User: The target is an immunity protein 35 domain-containing protein from Streptomycetaceae: MLTEEDARRLVLAEIDAVRDRVEYDLEIQQVEALPFGWIFYWGAVRDGRRGQRPPLGGNGPFLVDRENERLIGLPTCAPVARQIADYERRLRREAHARNLAAKQAAQQCGTAPPPSATEST

The starting binder is a nanobody: EVQLVESGGGVVQPGGSLRLSCAASGFTISDYNMYWYRQAAGIERELIASINSGGNTNYVDSVKGRFTISRDNSENTMYLQMNSLRAEDTGLYYCAAFELGVVESRLYWGQGTLVTVSS

Folding the sequences together gives this model.
């Protein structure tokens, strides 16, 4: 399970690859806490050349999931709030699928040899 | 599938050196950002070093100048060279990986290797 400090460092490490392709410094500009993790907004450090935005296009914020330890680059073409809601729905679907799979595995445990790794999900 | 296996941990005296290895299988490390984490007893796990696919590295201040992260793409293995070890470096060391250039990545973990610096 990630801490906020870990999540910040992971986001900074991802940003470092972009830093090598641009002529200016990049920074995390805002962090929002969520029940499942964080959203990190990032962009160019203000200097005198371009102001606030990096020239990258499509550099949406990073969503970091604390428990599943996912880092997701969010596209800029949809509202962040909608994307968070979609992700929360995804988390609920995944929880239900894990519960169903665990129930099915328990039902099969006493009657068959263990399946190959590719068969059980 | 994706597996990360650390090795090279052990007991060492203060001021000593160790080299940790993280062997990857199920993916090619050249396409991934790679990380070292450590966890001391009673403390939250912390990221201490990273290396991206372009070879750029980052370190926390407490290890900067003493630890060096590197990788060998031909062996599909990442390394952590730890010099000038201190008692505070004692802990469980994990490697981790995130895929680059994809919309979504998750953190894949090794099982950890124990480093003990006896005072």

Where do they meet?

Model: The site combines a helical face, including target D6, R9, L10, A13, E14 and D16, with a strand running from target E69 to G73. The binder's CDR1, CDR2 and framework cover the helix, while CDR3 pairs with the strand. Numbering is sequential along each chain, not by an antibody scheme. All structures and outcomes here are computed, and none has been measured.

User: Each round is compared with the template, the best design so far. What do E104→F and L107→N do to the starting binder?

Model: Predicted binding is far weaker. In the template, binder E104 forms salt bridges with target R70 and R90 and rests against I72, while binder L107 touches target E69 and shares a backbone hydrogen bond with it. The variant has no reliable pose. Losing either the charge or the nonpolar side chain could be responsible.

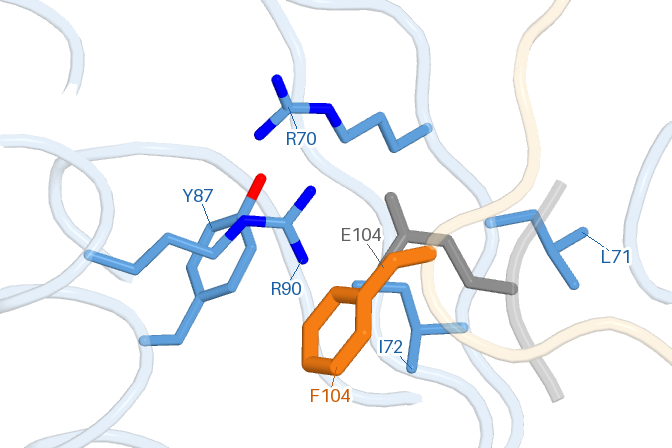
E104→F laid onto the template's pose near target R70, I72 and R90, with the old side chain gray, the new one orange and target residues blue. Each close-up shows one of several predicted models, with close polar atoms joined by dashes; some don't hold up in repeat predictions, and the text doesn't count them.

User: What about S105→P?

Model: It gives a large predicted loss. Binder S105 pairs backbone to backbone with target L71, and the variant cannot be placed with confidence. Proline lacks an amide hydrogen and restricts the backbone, so it probably disrupts strand pairing.

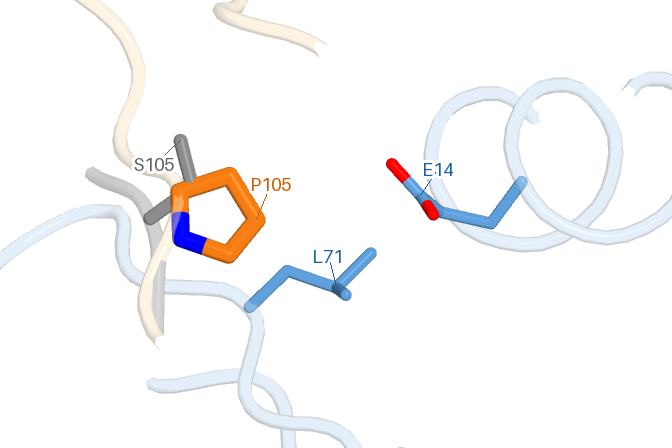
S105→P beside target E14 and L71.

User: And N56→Y with V103→I?

Model: Predicted binding is about the same, and the template stays. Binder N56 grazes target D16 and D20, whereas tyrosine finds no steady partner. Binder I103 keeps valine's backbone hydrogen bond to target G73, a bond that needs no particular side chain. Elsewhere, binder Y35 loses contact with target A13, and binder L47 its backbone bond to target D6.

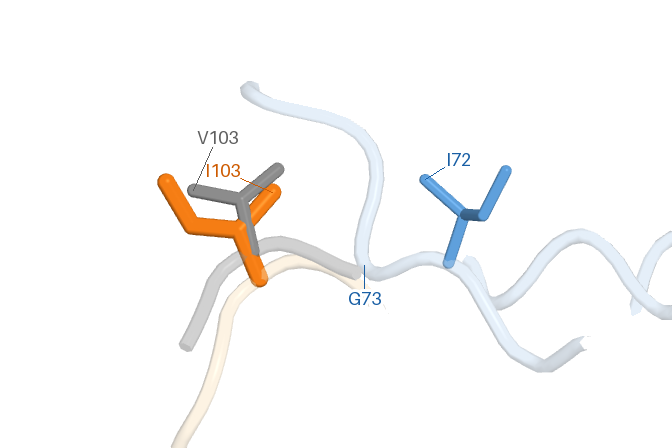
V103→I beside target I72 and G73.

User: How does S105→I fare?

Model: It is a much poorer predicted binder, with no dependable pose. Unlike proline, isoleucine could still make serine's backbone bond to target L71, so the side chain itself seems to matter, perhaps through its size or its hydroxyl.

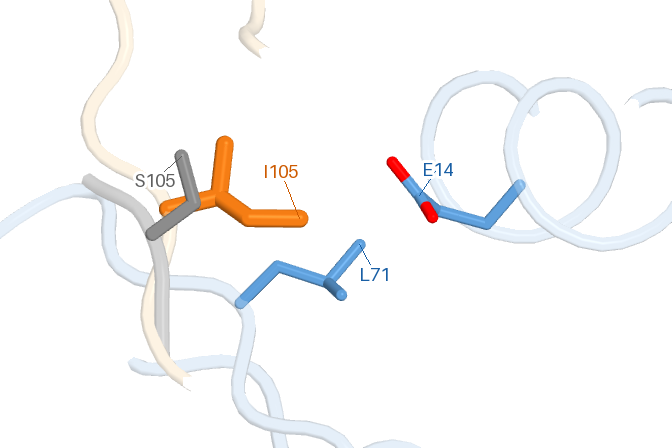
S105→I near target E14 and L71.

User: What happens with N52→K and S105→N?

Model: The pair comes out behind in the prediction. Binder N52 only brushes target D16 and A17, while binder S105 bonds to target L71. The new side chains cannot be located reliably, and their effects cannot be separated.

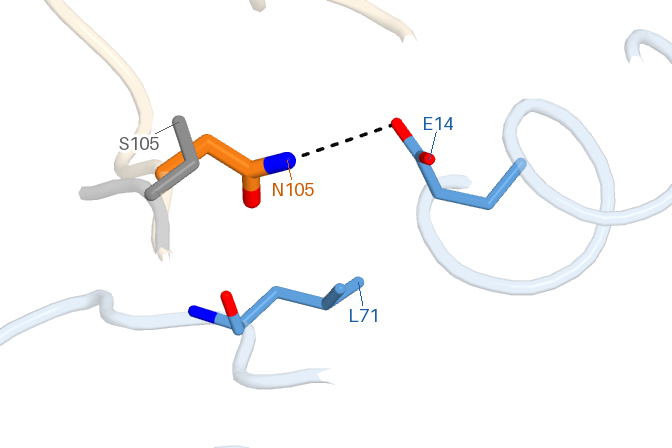
S105→N with target E14 and L71.

User: What does F98→L do?

Model: It comes out about level in the prediction and is not adopted. Binder F98 lies against target L10 and L71, whereas the smaller leucine leans on target E14. Binder L107 picks up contact with target L10, which may compensate, and binder L47 loses its backbone bond to target D6.

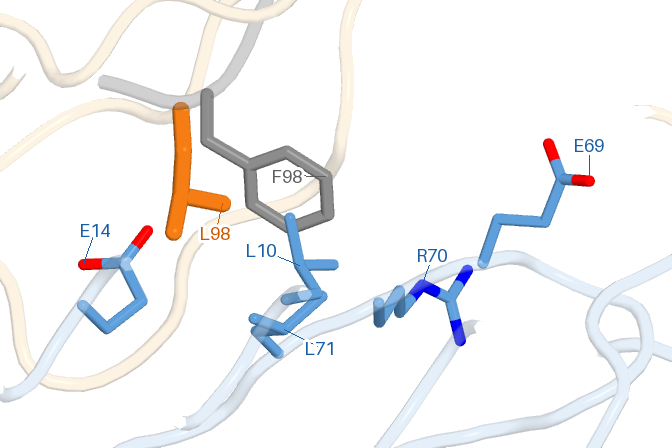
F98→L among target L10, E14 and L71.

User: And N56→Y with E104→D?

Model: This is expected to be a far weaker binder, and its pose is uncertain. Aspartate keeps the charge of binder E104 but is one carbon shorter, so it may not reach both target R70 and R90. Binder Y56 also appears in a neutral pair, which casts suspicion on D104 without isolating it.

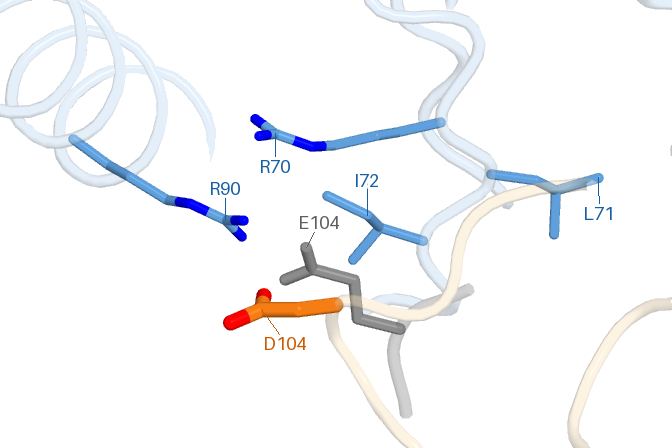
E104→D near target R70, I72 and R90.

User: How about Y35→S with S105→R?

Model: Predicted binding is weaker. Binder Y35 covers target L10 and A13 and hydrogen-bonds to E14. Serine removes that ring, while arginine adds bulk where the binder pairs with target L71. With no trustworthy pose, either could be the cause.

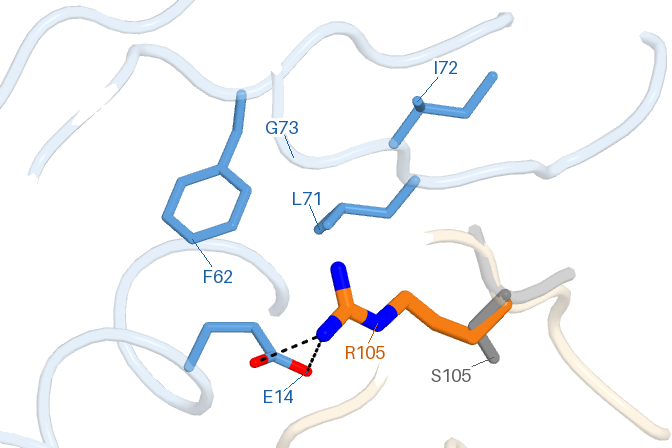
S105→R near target E14, F62 and L71.

User: What comes of N56→R and L100→A?

Model: They bring a predicted gain, and both enter the template. Where binder N56 hardly reaches the helix, R56 lies along target D16 and forms a salt bridge with D20, although it also nears the positive target R19. Binder residue 100 only skims target E14 before and after. Binder L47 loses its bond to target D6, and binder V60 and W109 their packing against target R9 and E69, respectively. The new charge pairing plausibly outweighs this, but A100 may contribute too.

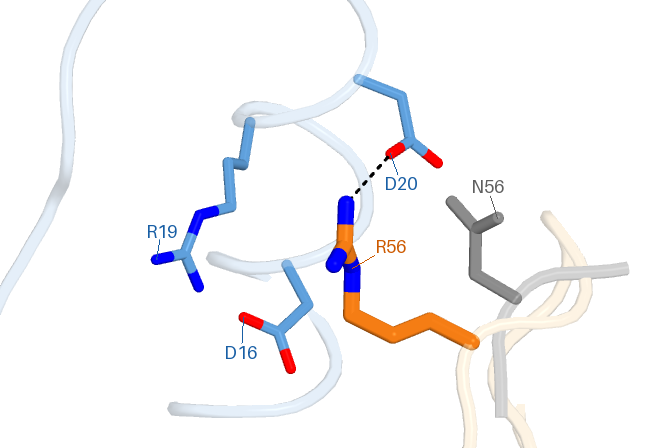
N56→R beside target D16, R19 and D20.

User: On that template, what do N33→S and E104→P do?

Model: The variant falls far behind in the prediction, with no reliable placement. Binder N33 touches target A13 and hydrogen-bonds to E14, which serine may be too short to do. Proline at binder 104 removes the charge facing target R70 and R90 and could also distort the strand.

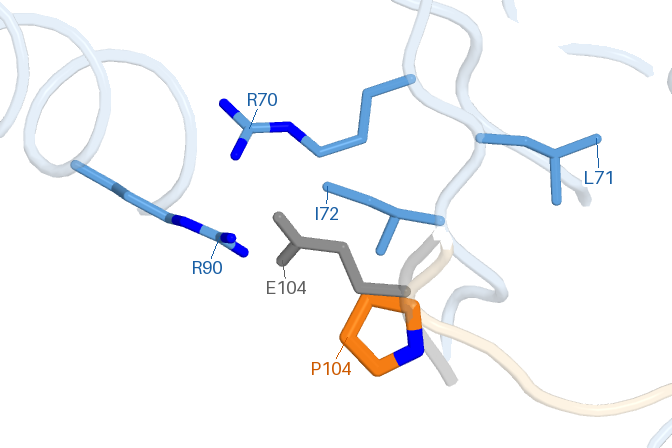
E104→P near target R70, I72 and R90.

User: And Y35→K with E104→Y?

Model: The predicted loss is large, and the new contacts are uncertain. Lysine puts a charge where binder Y35 meets the nonpolar target L10 and A13, and tyrosine cannot replace the salt bridges from binder E104 to target R70 and R90. Both are plausible costs.

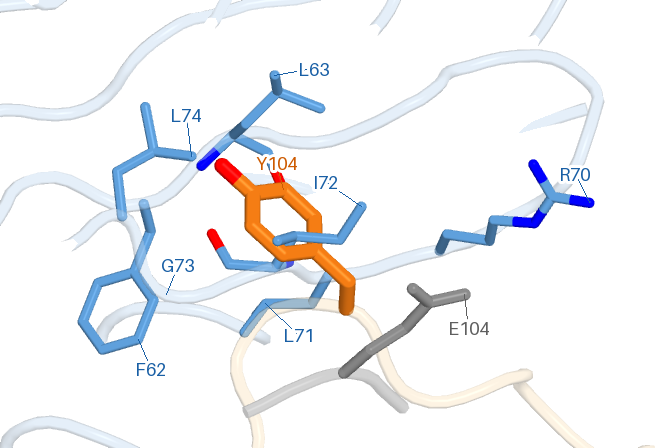
E104→Y laid onto the template's pose near target F62, R70 and I72.

User: What about E99→S alone?

Model: It is a poorer predicted binder. Glutamate and serine at binder 99 both make only marginal contact with target E14, so the contacts do not explain the result.

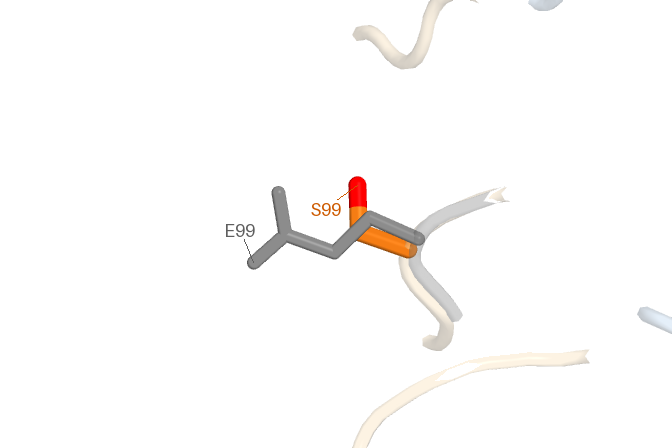
E99→S, with no target residue close enough to be drawn.

User: How do N33→K and S105→R fare?

Model: Predicted binding is much weaker. Binder K33 trades asparagine's hydrogen bond to target E14 for one to the backbone of target A13. Binder R105 keeps the backbone bond to target L71, packs against it and adds a salt bridge to target E14. Binder R56 meanwhile draws away from target D16 and R19. The disturbed helix contacts may be the cost, and a new salt bridge evidently does not guarantee a predicted gain.

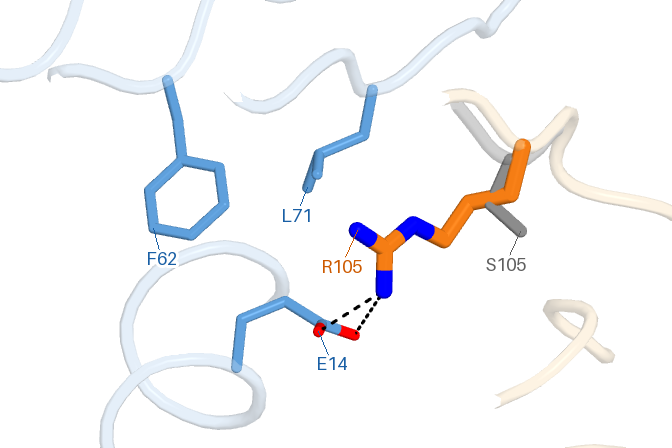
S105→R among target E14, F62 and L71.

User: What about S105→D with L107→R?

Model: This is expected to be a much weaker binder, and no pose is dependable. In this template, binder L107 rests on target L10 as well as bonding to the backbone of target E69. Arginine may suit that nonpolar contact poorly, and aspartate at binder 105 may be repelled by target E14.

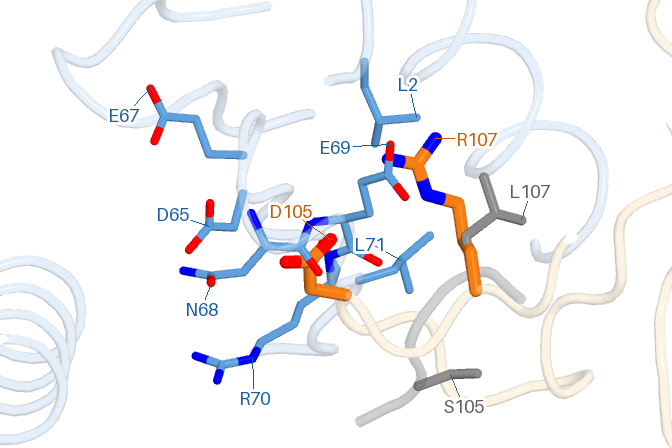
L107→R and S105→D laid onto the template's pose near target E69, R70 and L71.

User: And S105→D with R106→L?

Model: They come out far behind in the prediction. Binder R106 lies against target R70, next to the bond between binder S105 and target L71. The variant's contacts are unresolved. D105 is common to this round and the previous one, making it a suspect, though neither tests it alone.

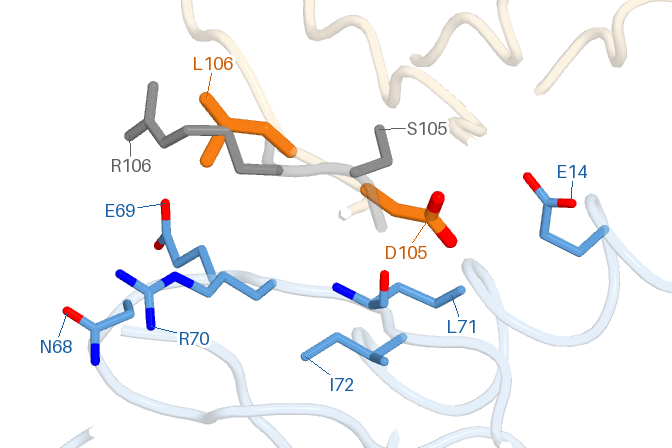
S105→D and R106→L laid onto the template's pose near target E14, R70 and L71.

User: What does S105→P do on the current template?

Model: It is again a large predicted loss, without a credible pose. Binder R56 and A100 apparently cannot make up for disturbing the backbone pairing with target L71.

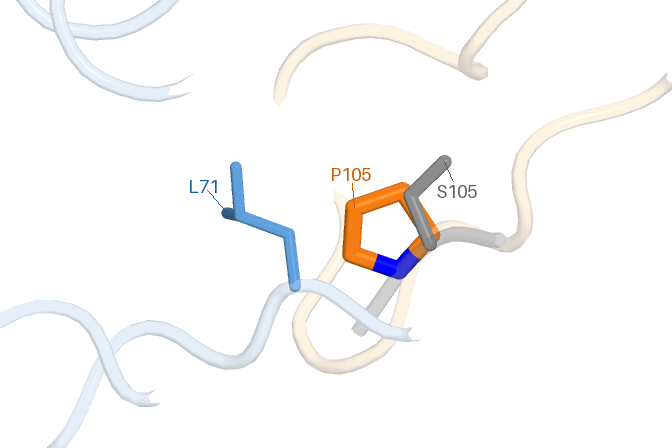
S105→P beside target L71.

User: And F98→L on the current template?

Model: It is a better predicted binder, and L98 is carried forward. This time leucine keeps phenylalanine's contacts with target L10 and L71 instead of shifting toward target E14. It may fit between those two leucines more comfortably, though the contacts alone do not show why. Its effect seems to depend on the background, which now includes binder R56 and A100.

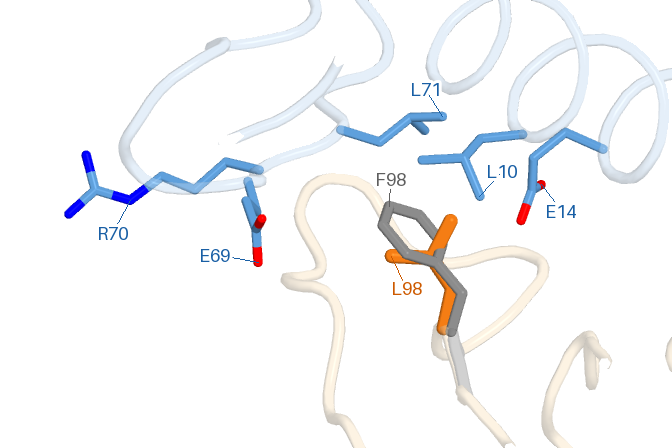
F98→L among target L10, E14 and L71.

User: What happens with Y35→V and G54→A?

Model: Predicted binding is stronger, and both join the template. Binder V35 only grazes target L10, giving up tyrosine's packing on L10 and A13, while binder A54 sets a methyl against target A17, where glycine has no steady contact. Binder Y37 gains a hydrogen bond to target D6, binder L47 contact with target L10, and binder N52 a bond to the backbone of target A13. The smaller valine may let the helix settle closer, but the credit belongs to the pair.

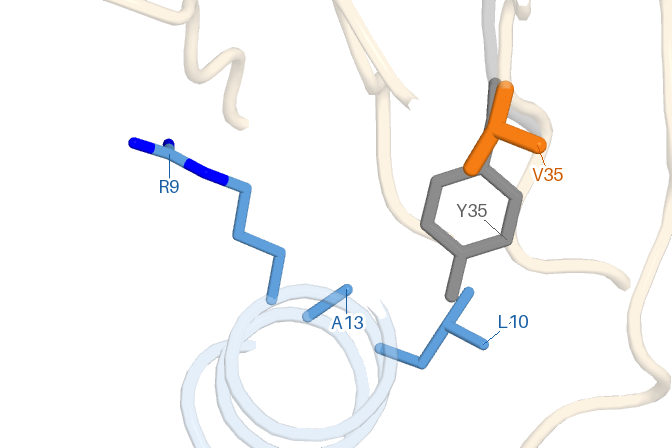
Y35→V near target R9, L10 and A13.

User: Which design is best overall?

Model: The one carrying Y35→V, G54→A, N56→R, F98→L and L100→A. It is expected to be a far stronger binder than the start, and its interface is modelled with confidence.

Its sequence is: EVQLVESGGGVVQPGGSLRLSCAASGFTISDYNMVWYRQAAGIERELIASINSAGRTNYVDSVKGRFTISRDNSENTMYLQMNSLRAEDTGLYYCAALEAGVVESRLYWGQGTLVTVSS

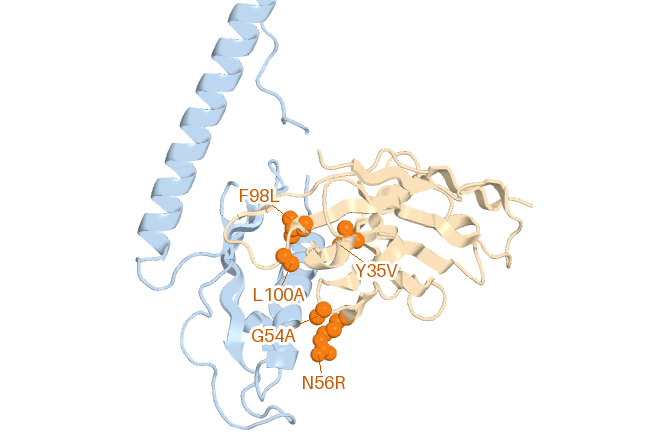
The final complex, with the target pale blue, the binder pale orange and side chains that differ from the start as orange spheres.

User: What does this target want from a binder?

Model: Along the strand, the predictions favor a CDR3 whose V103, S105 and L107 pair with the backbones of target G73, L71 and E69. They favor serine at binder 105 and glutamate at 104, facing target R70 and R90. Every variant altering either falls behind, although 104 is never changed alone. Nonpolar side chains at binder 98 and 107 cover target L10, and binder W109 hydrogen-bonds to target E69.

Along the helix, they favor binder N33 bonding to target E14, arginine at binder 56 reaching target D16 and D20, and alanine at binder 54 against target A17 together with a compact valine at binder 35. These preferences all rest on paired substitutions.

They disfavor proline or isoleucine at binder 105 and serine in place of binder E99. Less certainly, they also argue against lysine at binder 33 or 35, and against polar or charged replacements for binder L107.